# Minibinder mutants against a Rieske domain-containing protein

Target sequence: MQEVVCQKDDLQPGEMMESTFGRHSIVVCRSSNGEYYAFMNRCIHQGAPLSKGKLCGAPEPTDNVGEYNFVKEGDILRCPWHGREFDITNKGCMLANEKLKLKDFKVMVEEDNVIVYK

Starting binder sequence: MSERDRYLDFLEVYAFRWRQVSTNKSDSKEEYEENRRFLKRAFLKEVEKSGLSKEEVREYLLEELEEEKEEEGLEGKDPEGFLEELFQ

Here is the predicted structure of the unmutated complex.
């Protein structure tokens, strides 16, 4: 099964939006490097709508220069209810526990269409 | 989106989480059993909150798992047997 869920230009890097895929509510994310990702729009913790959260960054593990920003800015999906954080570029894995991940979907871009597969 | 569909989406996410912990080869036997016990309890509680019957939820999830059978972590597992464990 496949379905066009949005157009390329519906999102800028670091943005996300709610969409649908069949009967499912999904969140479509565009990473900082311009790639597209899609997940069930329900956090694995308590089912919060992920599209109401935020794409943000993660702190860098080492710092020899005090001017560094958080790394992966725009690549970390932060749940709106309890702040669980997931790396959208790594299959939606939770930062605090890599054994847990969001339910993801295969995504491809064809021409101007963002397409989700199941 | 109906309220029924919202609960079914959430229950499907729980079933996915159940699959993740049930196929994790790096967990110790104790971690494996403890994680599964807590998820099963949480899942059944959410089914009760949804107002949907266990049979209705089971049938829905079985259809979803049959469609996802070739995905990572489900190869060689019977979807019906997989769900049977979750509802016990």

All structures and changes in binding described here come from prediction, not measurement.

## The end of helix 3

The first mutant, E72K, shows a large predicted loss in binding against the starting design. Binder E72 has no steady contact with the target, and the mutant cannot be placed on the target with confidence, so contacts do not explain the result. One possibility is that the charge reversal suits helix 3 poorly, since it faces target lysines. The starting design remains the current lead.

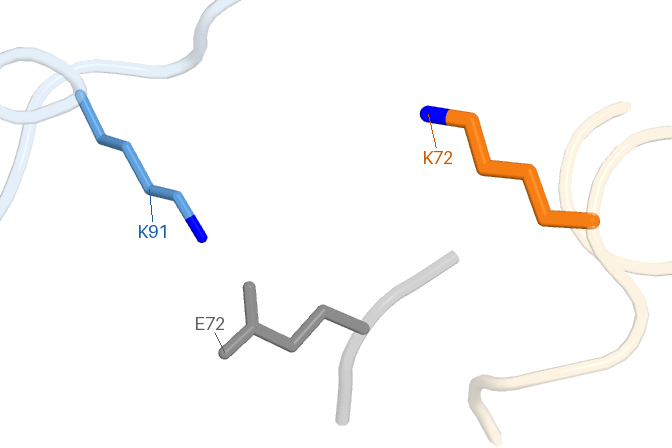
E72K is overlaid on the starting design's pose with target K91, showing the old side chain in gray, the new one in orange and the target residue in blue. Each close-up shows one of several predicted models, with close polar atoms joined by dashes; some don't hold up in repeat predictions, and the text doesn't count them.

## Position 17 on helix 1

With R17N, predicted affinity is higher. Binder R17 hydrogen-bonds to the backbone of target I44 and rests against target L100. The shorter asparagine touches both residues and bonds instead to the backbone of target K101, while binder E12 loses its salt bridge to target R23. A small neutral amide may fit these loops better than a long cation near several lysines. R17N becomes the current lead.

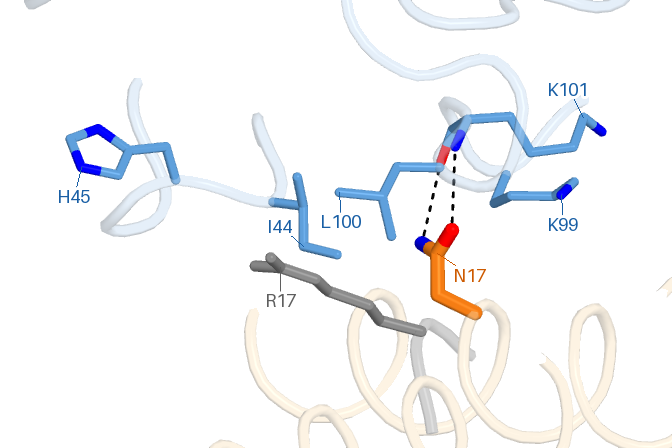
R17N is shown with target I44, H45, K99, L100 and K101.

N17H makes predicted binding much weaker. Histidine still touches target I44 and L100 but lacks the hydrogen bond to the K101 backbone. Binder F10 and Y14 also lose contact with target I44, and binder L39 with target L100, suggesting that the ring disturbs the surrounding packing.

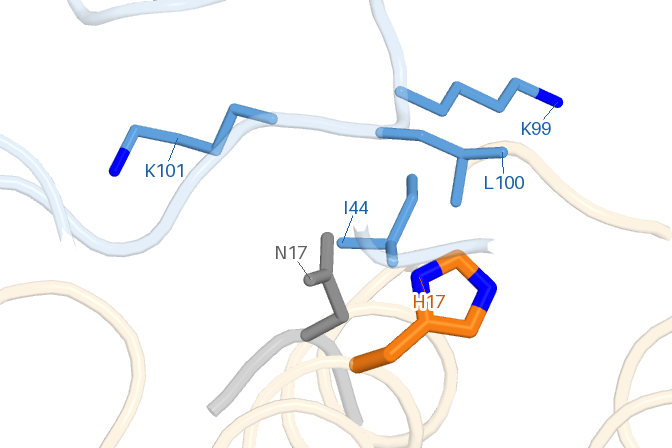
N17H is shown among target I44, K99, L100 and K101.

N17D gives a large predicted loss. No reliable pose emerges, so its contacts are unknown. Aspartate is nearly the size of asparagine, but its charged side chain cannot donate a hydrogen bond, which may rule out the link to the target K101 backbone. The current lead keeps N17.

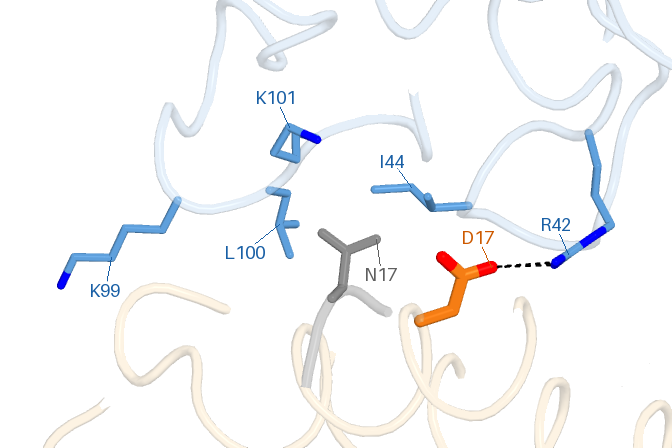
N17D appears with target R42, I44, K99, L100 and K101.

## Helices 1 and 3 around target M40 and K103

E12D+E67H produces a large predicted gain. On helix 1, binder D12 keeps the glutamate's contact with target M40 and its salt bridge to target K103, and now also lies against that lysine. On helix 3, binder H67 gives up a salt bridge to target K118 and only grazes it. Elsewhere, binder Y14 gains a hydrogen bond to the target I44 backbone, and binder E71 meets target K118. The shorter acid may seat helix 1 more snugly, but neither mutation is tested alone. Both are carried forward.

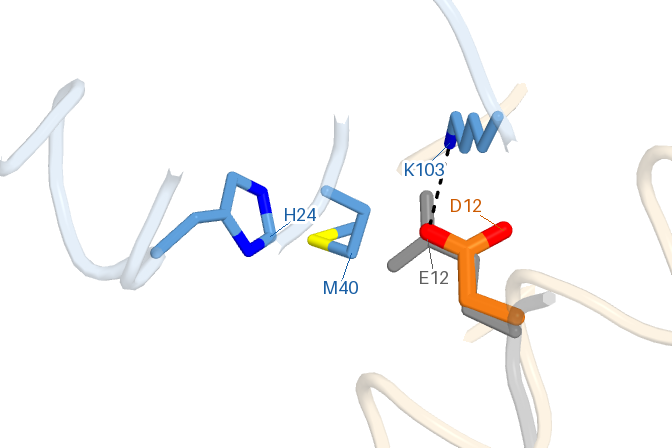
E12D is shown with target H24, M40 and K103.

For V13Y+E71K, predicted affinity is far lower. In the current lead, binder V13 sits against target M40 and I44, while binder E71 pairs with target K106 and touches K118. The mutant yields no dependable pose. Tyrosine could crowd the valine's site and lysine could repel the target lysines, but their effects cannot be separated. Neither is kept.

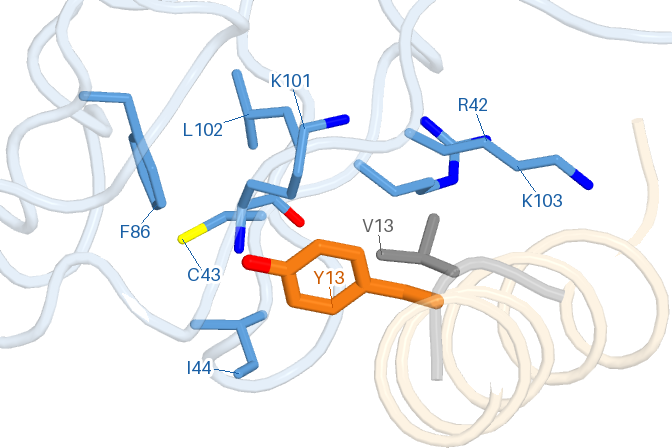
V13Y is shown with target residues including C43, I44, F86 and L102.

F16Q+Y60E binds much more weakly in the prediction and is dropped. Binder F16 spans target K101 and K103, whereas glutamine reaches only K103. On helix 3, glutamate keeps little of the contact that binder Y60 makes with target R23. New interactions, including a salt bridge from binder E64 to target K103, do not compensate. Losing aromatic surface against the long carbon chains of these basic residues is a plausible cause, at either position or both.

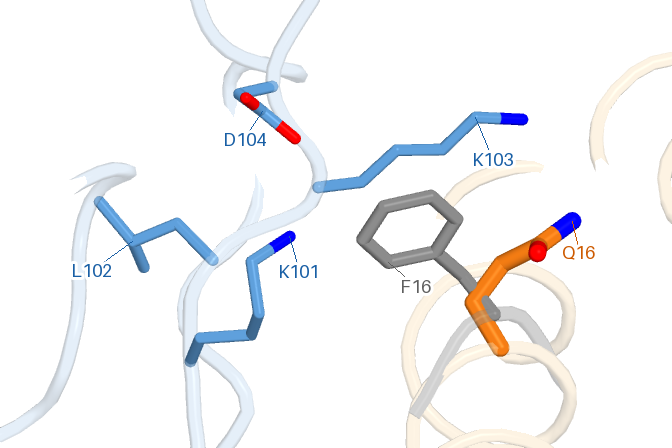
F16Q appears beside target K101, L102, K103 and D104.

D9Q brings a large predicted loss. Binder D9 hydrogen-bonds to target H24 and lies against H24 and M40. Glutamine preserves the packing but bonds instead to the backbone of target R23 and S25. Binder E63 gains a salt bridge to target R23, and binder Y14 loses its bond to target I44. The short, charged aspartate probably suits this basic neighborhood better, and it stays.

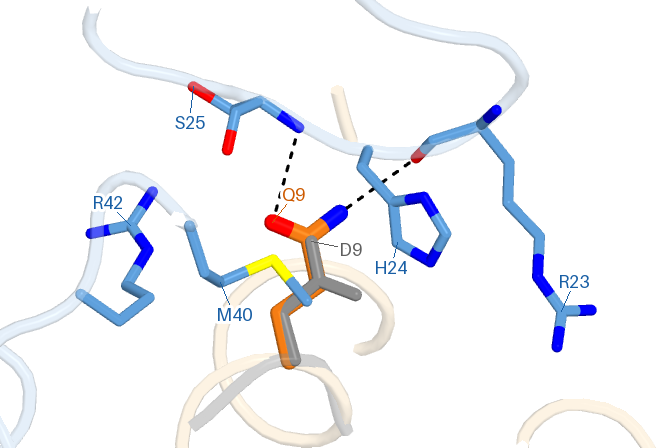
D9Q is shown with target R23, H24, S25, M40 and R42.

Predicted binding is far weaker with F16H. Histidine stays against target K103 but replaces the phenylalanine's packing against target K101 with a hydrogen bond. Binder Q20 gains contact with that lysine, and binder E68 leaves target K118. This single mutation suggests that position 16 needs a broad nonpolar face, in keeping with the mutant that carries F16Q. F16 is retained.

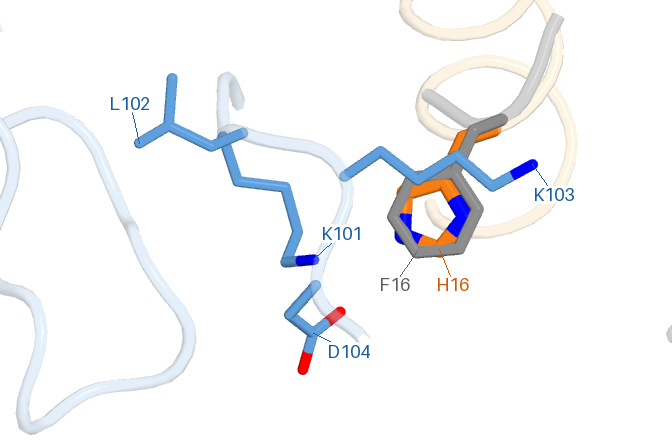
F16H appears beside target K101, L102, K103 and D104.

## The rim near target K99 and K118

S26E+E71D lowers predicted affinity and is not kept. Binder loop position 26 has no steady target contact with either side chain. On helix 3, aspartate loses both the salt bridge from binder E71 to target K106 and its contact with K118. Binder E68 also leaves target K118 and binder Y14 loses its bond to target I44, although binder E63 pairs with target R23. Shorter reach at position 71 may be responsible, but an effect of S26E cannot be excluded.

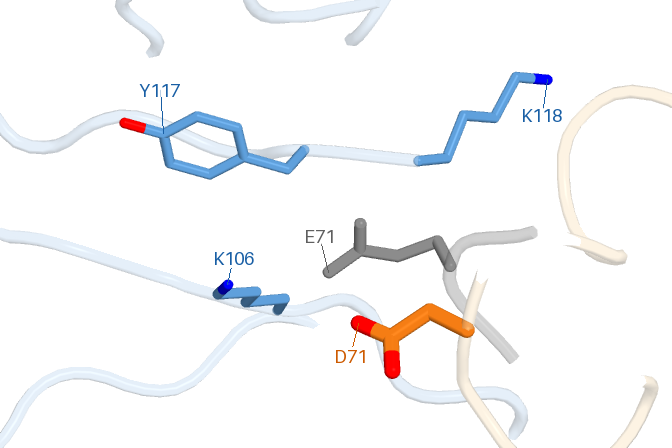
E71D is shown with target K106, Y117 and K118.

N35K+E64I results in a predicted loss. On helix 2, lysine touches target K99 as the asparagine does, but brings a like charge, and the salt bridge from binder D27 to K99 disappears. On helix 3, isoleucine forfeits the hydrogen bond to target H24 and the salt bridge to target K118, merely brushing H24 and K103. Either mutation could account for the result, and the current lead is unchanged.

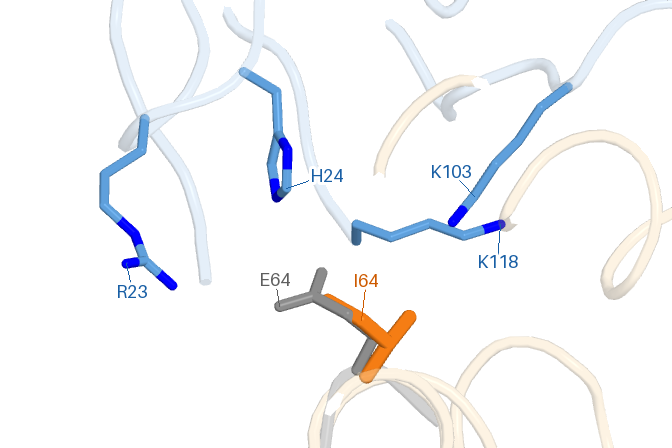
E64I is shown with target R23, H24, K103 and K118.

## Helix 1 against target I44

Y14L strengthens predicted binding. Binder Y14 lies against target I44 and bonds to its backbone, whereas leucine hardly reaches it. However, binder L39 now meets target I44, binder D9 bonds to the target S25 backbone, and binder N35 bonds to target N97. Binder D27 loses its salt bridge to target K99, and binder E71 its contact with target K118. The tyrosine's hydrogen bond appears dispensable, perhaps because a smaller side chain lets helices 1 and 2 settle better. Y14L joins the current lead.

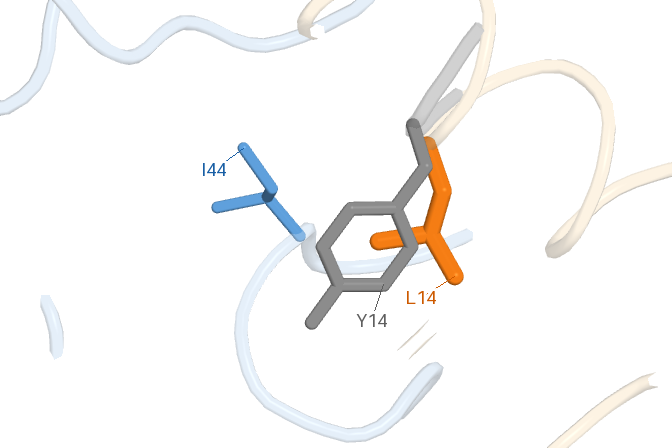
Y14L is shown next to target I44.

With V13A, predicted affinity is much lower. Binder V13 contacts target M40 and I44, but alanine only skims I44, and binder L39 loses that target residue too. The missing methyl groups probably leave a gap in the nonpolar packing. V13 stays.

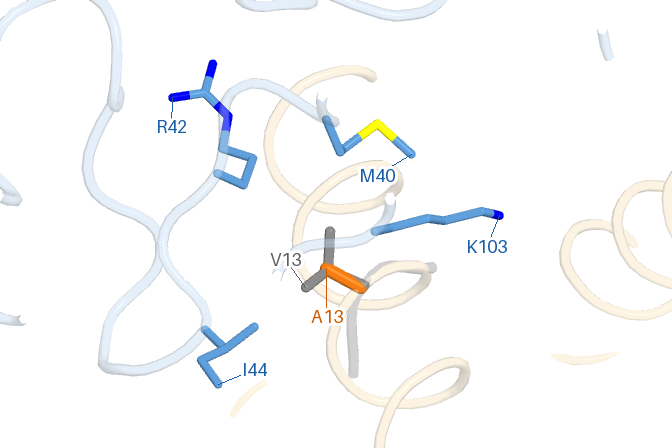
V13A appears with target M40, R42, I44 and K103.

## The flanking helices 2 and 3

Y60W+E68M weakens predicted binding and is set aside. Tryptophan makes fuller contact with target R23 and H24 than binder Y60, which only grazes them in the current lead. Methionine touches target K103 but cannot form the salt bridge made by binder E68. The lost charge pair may outweigh the added packing, though neither mutation is isolated.

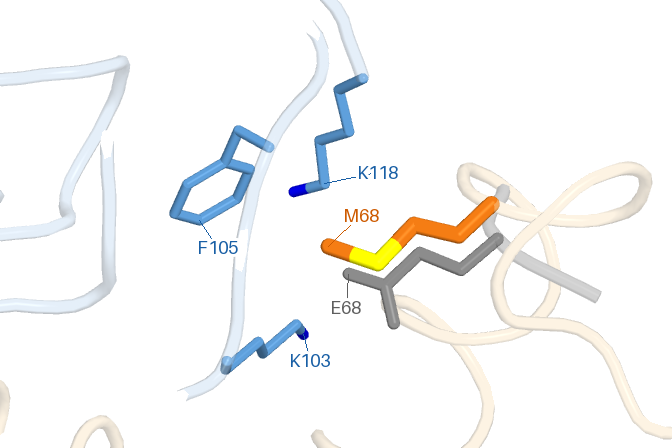
E68M is shown with target K103, F105 and K118.

For N35E+E64D, predicted affinity is lower. Binder E35 keeps the hydrogen bond to target N97 and adds contact with K99 and L100. Binder D64 keeps the links to target H24 and K118 and adds a salt bridge to K103. These local gains do not explain the result. The cost may lie on helix 1, where binder F10 loses target R42 and I44, and binder D9 its bond to the target S25 backbone. Neither mutation is kept.

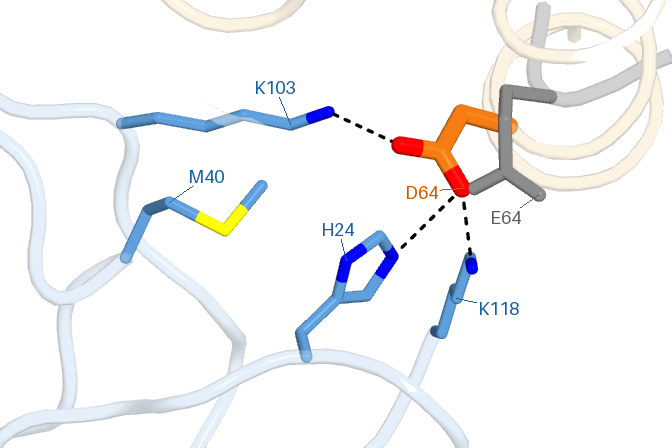
E64D is shown with target H24, M40, K103 and K118.

## Helix 1 against the target K101 loop

N17E causes a large predicted loss and is not kept. Glutamate retains contact with target I44 and reaches L100, but lacks the asparagine's bond to the K101 backbone. Packing also lapses between binder D12 and target K103, binder F38 and target L100, and binder L39 and target I44. As with aspartate, an acid seems ill suited to a site lined by backbone and nonpolar side chains.

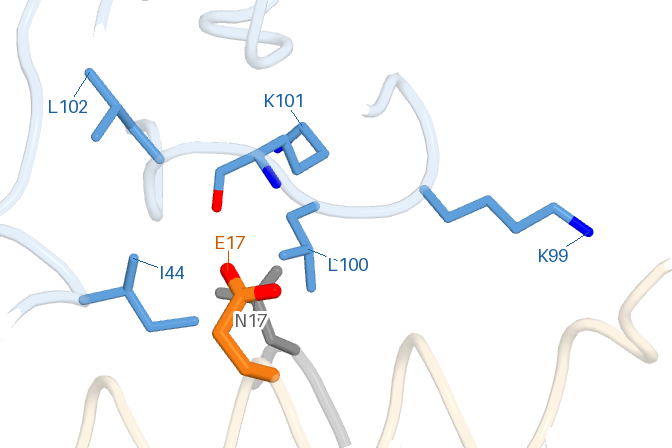
N17E appears with target I44, K99, L100, K101 and L102.

## The whole interface

The best design overall is E12D+Y14L+R17N+E67H, with a confidently modelled interface and far stronger predicted binding than the starting design.

Its sequence is: MSERDRYLDFLDVLAFNWRQVSTNKSDSKEEYEENRRFLKRAFLKEVEKSGLSKEEVREYLLEELEHEKEEEGLEGKDPEGFLEELFQ

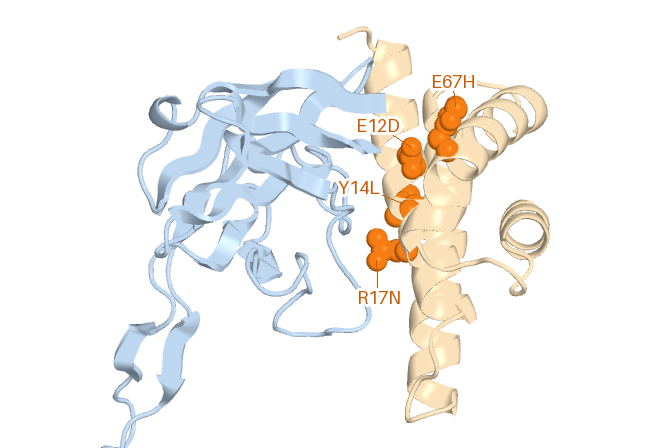
The whole complex is shown with the target in pale blue, the binder in pale orange and the side chains that differ from the start as orange spheres.

The predictions favor an interface carried by binder helix 1. It presents short acids at positions 9 and 12 to target H24 and K103, valine at 13 to target M40 and I44, and phenylalanine at 16 across target K101 and K103. Asparagine at 17 supplies a neutral amide for the target K101 backbone, and leucine is preferred to tyrosine at 14. Binder F10, F38 and L39, none of them varied, add nonpolar cover around target I44 and L100. On helix 3, the favored design keeps glutamates at 64 and 68 opposite target K118 and K103, although support for these, as for D12 and H67, comes only from paired mutations.

The predictions disfavor glutamine at binder position 9, alanine and possibly bulky rings at 13, polar side chains at 16, and acids, histidine or arginine at 17. They also argue against turning the acids at the end of helix 3 into lysines, and against extra rim contacts that come at the expense of the fit of helix 1.